# Changing a nanobody against an actinomycete response regulator

The target is a response regulator transcription factor from Actinomycetes, possibly a single domain of it.

Target sequence: MPAALRKAGVTVREYEVLRLVVERFGNAEIAERLFLSPRTVERHVASLKARTGRQSRADLITHARPLIGGSAPM

Starting nanobody, numbered sequentially along the chain: QVQLQESGGGLVQAGGSLRLSCAASGRTRFIFVVGWFRKAPGKEREFVAAINTIVDSIYYADSVKGRFAFSRDNAKNTVYLQMNSLKPEDTAVYYCVAAKGYRGGDFPAEQFDYWGQGTQVTVSS

All structures and binding outcomes here come from computation, not measurement.

## I54L, G101K and G104E

In the binder's CDR2, I54 rests against target E16 and R19. In CDR3, G101 and G104 only graze target R33 and R13, respectively. Predicted binding for this candidate is far higher than for the starting design, and it becomes the template.

L54 keeps a backbone hydrogen bond to target R19 and reaches P73, while E104 stays peripheral. K101 lies along target E32, R33 and F35 and forms a salt bridge with E32, a plausible source of the gain, although the changes arrive together.

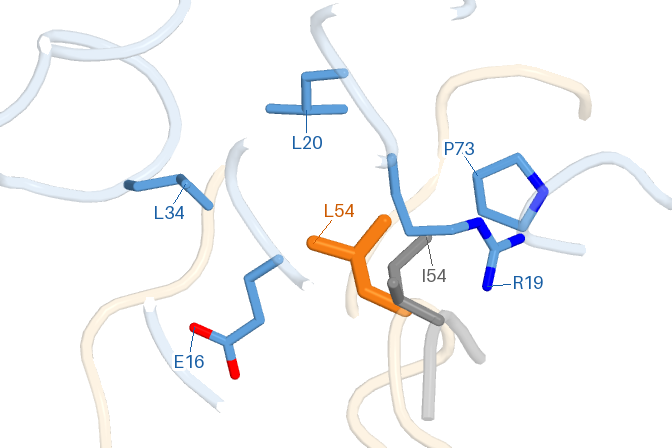
I54L beside target E16, R19, L20, L34 and P73, with the old side chain gray, the new one orange and target residues blue. The close-ups each come from a single predicted structure, whose polar contacts are dashed; a bond that most other predictions lack is treated as absent in the text.

## V55A and K100I

V55 in CDR2 touches target Y15 and E16, and K100 in CDR3 makes a backbone hydrogen bond to target R33. With V55A and K100I, the binder is predicted to grip the target worse, so the template stands.

I100 keeps that bond, but A55 loses Y15 and binder F30 loses its own bond to R33. Either change could be responsible.

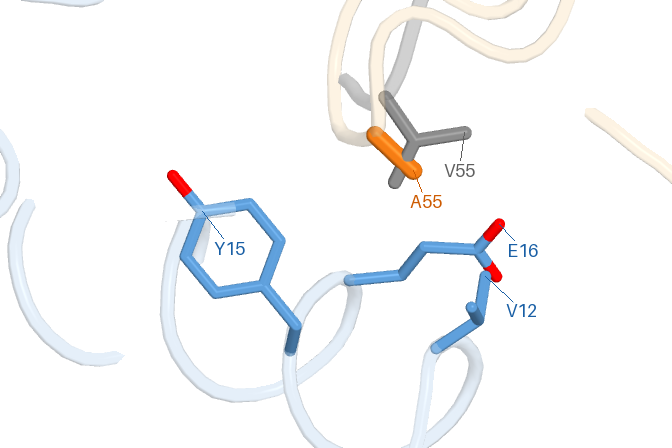
V55A with target V12, Y15 and E16.

## V55S

The same valine, against target Y15 and E16, becomes serine. Carrying V55S, the binder is expected to bind better than the template, and replaces it.

S55 also gives up Y15, but hydrogen-bonds to E16, and binder L54 now reaches target L20. A hydroxyl probably suits the neighboring carboxylate better than a hydrocarbon does.

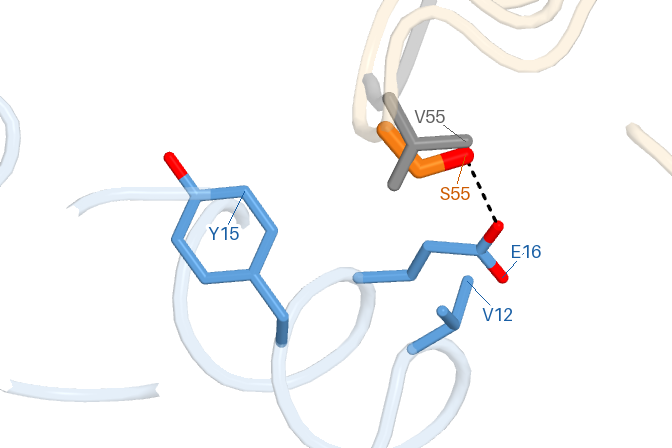
V55S with target V12, Y15 and E16.

## F32M, N52R and Y102S

F32 in CDR1 contacts target L20 and R33, and N52 in CDR2 hydrogen-bonds to target E16. Y102 in CDR3 touches target L34 and pairs backbones with R33. Engineered into the template, these changes loosen predicted binding and are dropped.

M32 and R52 scarcely reach the target, and S102 loses L34 while adding a backbone bond to R13. The loss may be spread across these sites.

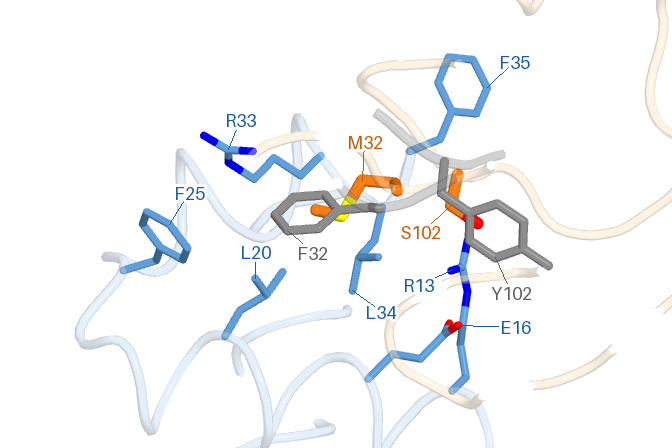
Y102S and F32M with target R13, E16, L20, F25, R33, L34 and F35.

## K101G

K101, which spans target E32, R33 and F35, returns to glycine. Computed binding strength is far lower than for the template, so lysine stays.

Glycine forfeits the salt bridge and only brushes R33 and F35. This single change shows that the lysine matters, probably through both its charge and its long aliphatic stem.

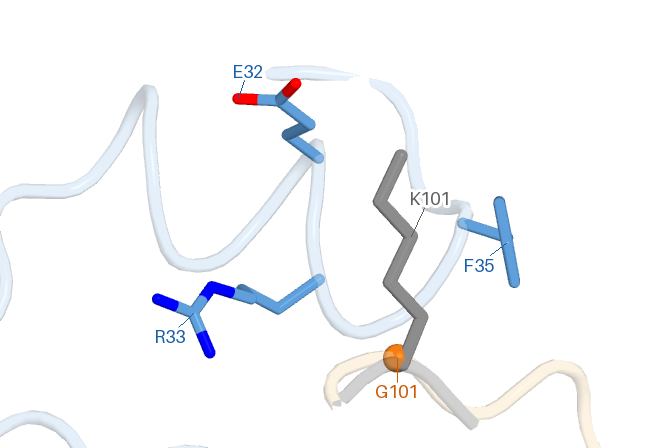
K101G with target E32, R33 and F35.

## F32L and Y102N

Binder F32 sits against target L20 and R33, and Y102 against target L34. With F32L and Y102N, the modelled grip is about the same, and the template is retained.

Leucine keeps the phenylalanine's partners. N102 loses L34 but preserves the backbone pairing with R33, which needs no aromatic ring.

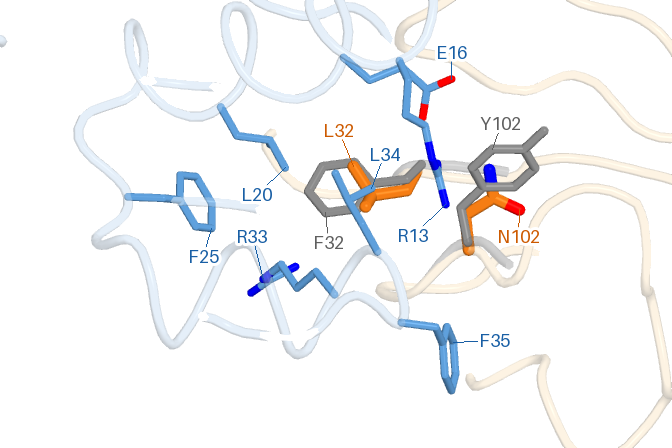
F32L and Y102N with target R13, E16, L20, F25, R33, L34 and F35.

## F32Q and S57P

Binder F32 contacts target L20 and R33, while S57 in CDR2 skims target V12. Carrying F32Q and S57P, the binder is predicted to bind far worse, and neither is kept.

Q32 reaches the same residues, but its polar amide may sit poorly beside L20. P57 makes no lasting contact and could also strain the loop.

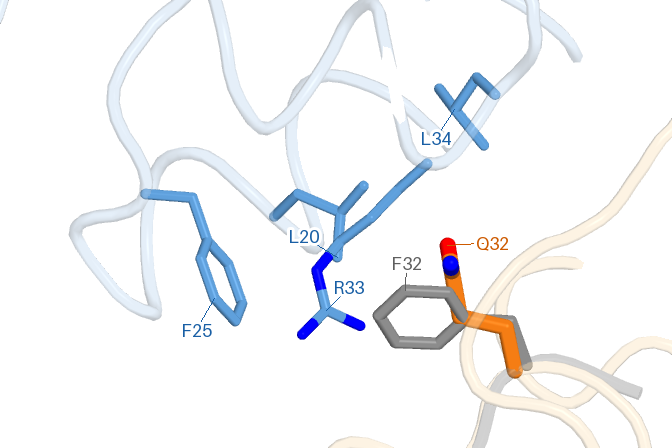
F32Q with target L20, F25, R33 and L34.

## F32S

Now only binder F32, against target L20 and R33, changes. Introduced into the template, F32S greatly loosens predicted binding and is discarded.

Serine has no stable contact with the target, suggesting that this site needs enough nonpolar bulk to reach L20.

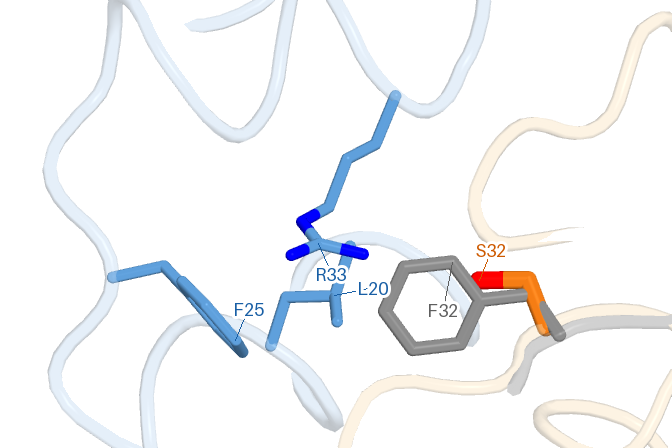
F32S with target L20, F25 and R33.

## F32L and Q111R

Binder F32 touches target L20 and R33, whereas Q111 in CDR3 has no consistent partner. Predicted binding for this candidate is higher, making it the new template.

L32 retains L20 and R33, and R111 settles against target F35, where a cation can interact favorably with the ring. Since the earlier F32L candidate was level, arginine is the likelier contributor, though it is not tested alone.

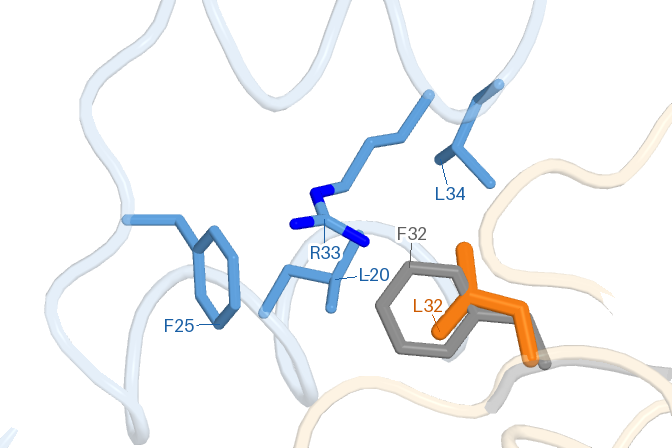
F32L with target L20, F25, R33 and L34.

## F30Y and R103M

F30 in CDR1 lies against target F25 and R33, and R103 in CDR3 against target F35. With F30Y and R103M, the binder is expected to grip far worse, so both are dropped.

Y30 keeps F25 and the backbone bond to R33, but M103 leaves F35. The salt bridge from binder R29 to target E23 and the bond from binder N52 to target E16 also vanish, suggesting a wider disturbance.

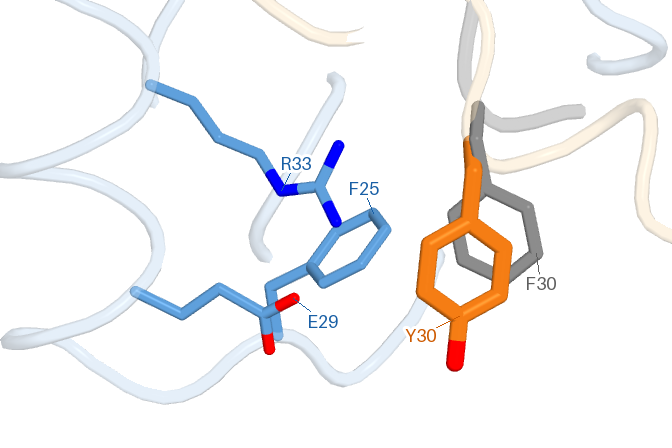
F30Y with target F25, E29 and R33.

## F30S and S57I

Binder F30 contacts target F25 and R33, and S57 grazes target V12. Carrying F30S and S57I, the binder is predicted to bind like the template, which stays in place.

S30 loses the ring's contacts but retains the backbone bond to R33, and I57 remains marginal. The ring appears dispensable, at least in this pairing.

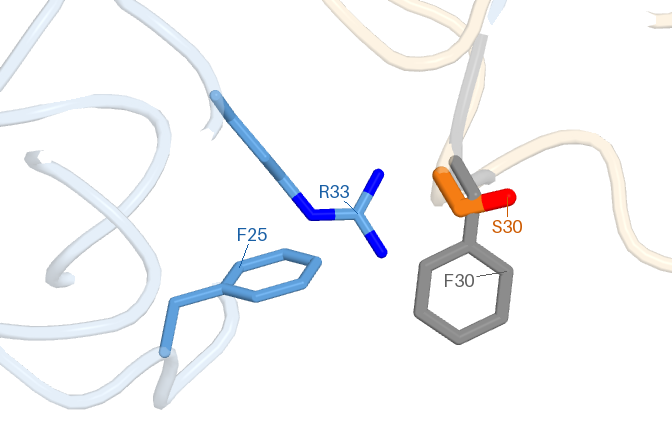
F30S with target F25 and R33.

## Y102N and R111W

Binder Y102 touches target L34, and R111 touches target F35. Built into the template, Y102N and R111W sharply loosen computed binding and are set aside.

N102 loses L34, W111 fails to hold F35, and binder S55 loses its bond to target E16. Y102N was tolerated alongside F32L, so suspicion falls mainly on removing the arginine.

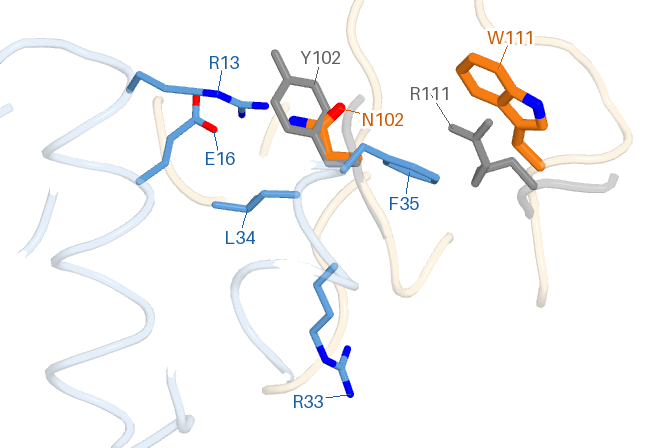
Y102N and R111W with target R13, E16, R33, L34 and F35.

## L32W

Binder L32 rests against target L20 and R33. Modelled binding strength for L32W is far lower than for the template, and leucine remains.

Tryptophan adds target F25, but binder F30 loses its bond to R33, T53 leaves target P73 and L54 leaves L20. The large ring probably pushes its neighbors out of place.

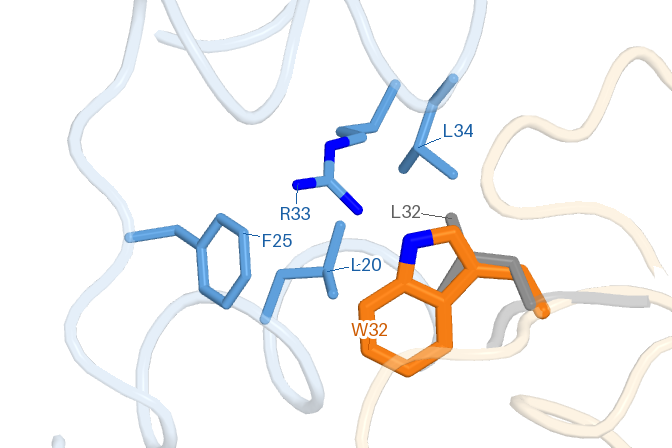
L32W with target L20, F25, R33 and L34.

## V34F, S57A and K100F

V34 in CDR1 contacts target M74, S57 skims target V12, and K100 bonds through its backbone to target R33. With these changes, the predicted grip is worse, and the template stands.

F34 and A57 make no lasting contact, and F100 loses the bond. Binder framework residues A24 and V79 also lose M74, so phenylalanine at 34 may crowd the methionine out.

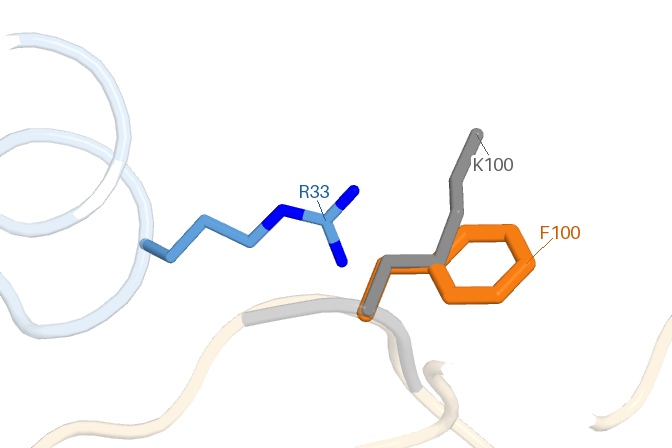
K100F with target R33.

## L54N

Binder L54 lies along target E16, R19 and L20. Carrying L54N, the binder is expected to bind far worse, so the change is dropped.

Asparagine hydrogen-bonds to R19 and touches target Y15 but loses L20, while binder F30 and S55 lose their hydrogen bonds. A nonpolar side chain here seems to help seat both CDR1 and CDR2.

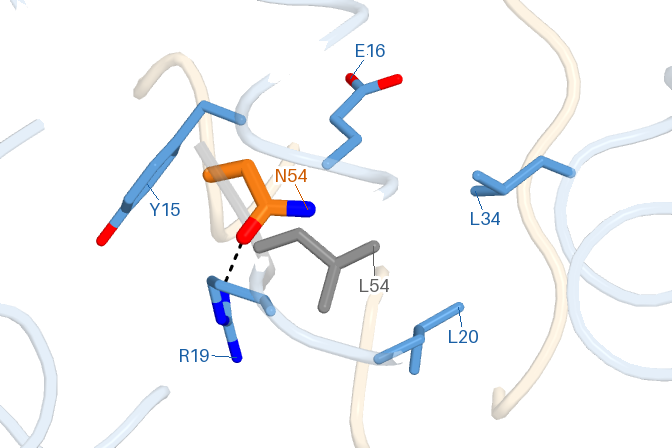
L54N with target Y15, E16, R19, L20 and L34.

## S57Y, K101W and R103W

Binder S57 grazes target V12, K101 forms the salt bridge with target E32, and R103 touches target F35. Added to the template, these changes greatly loosen predicted binding and are not kept.

Y57 has no stable partner. Both tryptophans touch F35, but W101 cannot form the salt bridge, consistent with a need for positive charge there.

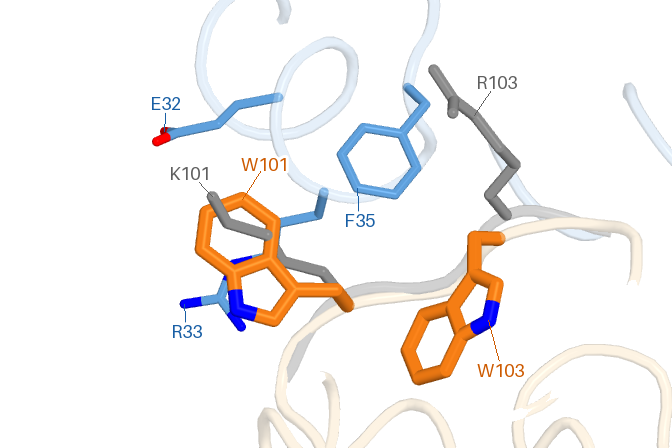
K101W and R103W with target E32, R33 and F35.

## F30Q, R103W and R111Y

Binder F30 contacts target F25 and R33, while R103 and R111 both meet target F35. Computed binding for this candidate is far lower, leaving the template unchanged.

Q30 loses F25 but adds a hydrogen bond to R33. W103 keeps F35, whereas Y111 does not. Since serine at 30 was tolerated, losing the arginines is the likelier cause.

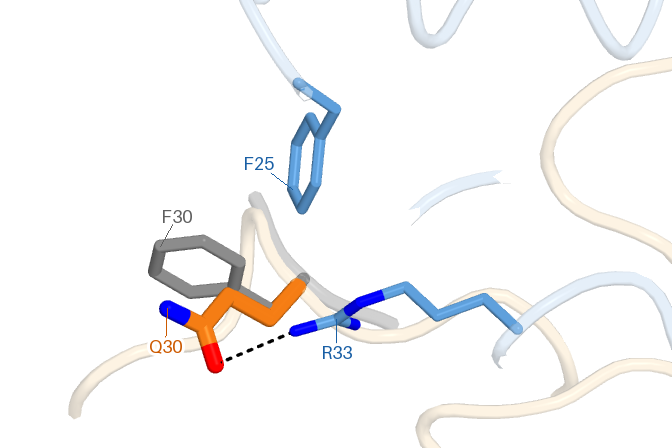
F30Q with target F25 and R33.

## V34I, S57I and Y102W

Binder V34 touches target M74, S57 brushes target V12, and Y102 contacts target L34. With these changes, the binder is predicted to grip about the same, and the template is retained.

I34 keeps M74, I57 sits closer to V12, and W102 keeps L34. W102 also hydrogen-bonds to target E16, but binder S55 loses E16, so gains and losses may cancel.

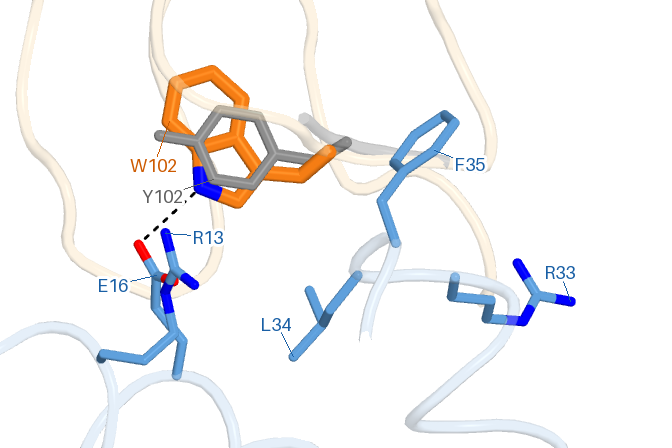
Y102W with target R13, E16, R33, L34 and F35.

## L32F and R111K

Binder L32 contacts target L20 and R33, and R111 contacts target F35. Carrying L32F and R111K, the binder is expected to bind far worse, and neither is adopted.

F32 adds target F25 and P73, but K111 loses F35. Phenylalanine served in earlier templates, so lysine may be a poor substitute for arginine's flat guanidinium group, though these contacts hardly explain so large a drop.

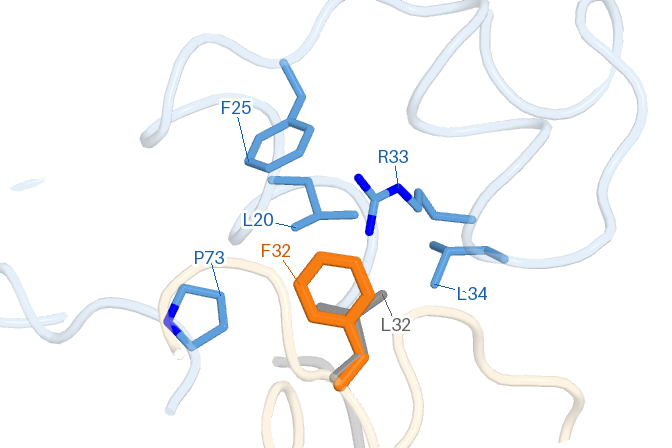
L32F with target L20, F25, R33, L34 and P73.

## The resulting design

The best design carries F32L, I54L, V55S, G101K, G104E and Q111R. It is predicted to bind far better than the starting nanobody, with a confidently modelled interface.

Final sequence: QVQLQESGGGLVQAGGSLRLSCAASGRTRFILVVGWFRKAPGKEREFVAAINTLSDSIYYADSVKGRFAFSRDNAKNTVYLQMNSLKPEDTAVYYCVAAKKYREGDFPAERFDYWGQGTQVTVSS

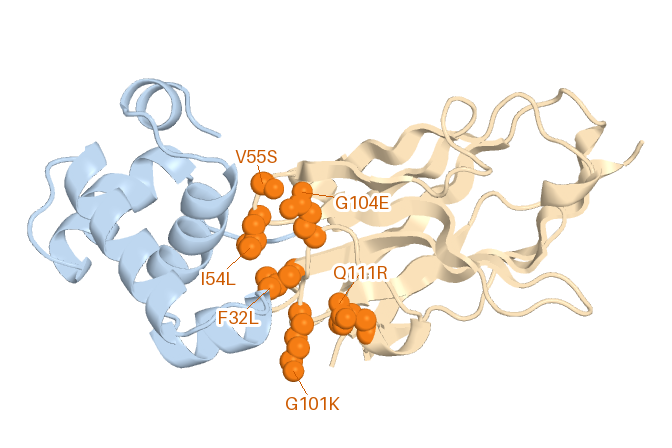
The final complex, with the target pale blue, the binder pale orange and side chains that differ from the start as orange spheres.

## What this target wants from a binder

Around target E32 and F35, the predictions favor positive, long side chains in CDR3. The evidence is firmest for lysine at 101, while arginines at 103 and 111 are supported only by combined changes. Beside target L20 they favor leucine at binder positions 32 and 54, and beside target E16, the hydrogen-bonding S55, with N52 bonding to the same carboxylate.

Binder positions 30, 100 and 102 hold target R33 through their backbones, and 30 and 102 tolerate some other side chains, as does the peripheral position 57. Valine or isoleucine at 34 leaves room for target M74.

The predictions argue against polar residues or tryptophan at 32, asparagine at 54, and trading the CDR3 cations for aromatic rings. Extra contacts from a larger side chain do not by themselves improve predicted binding.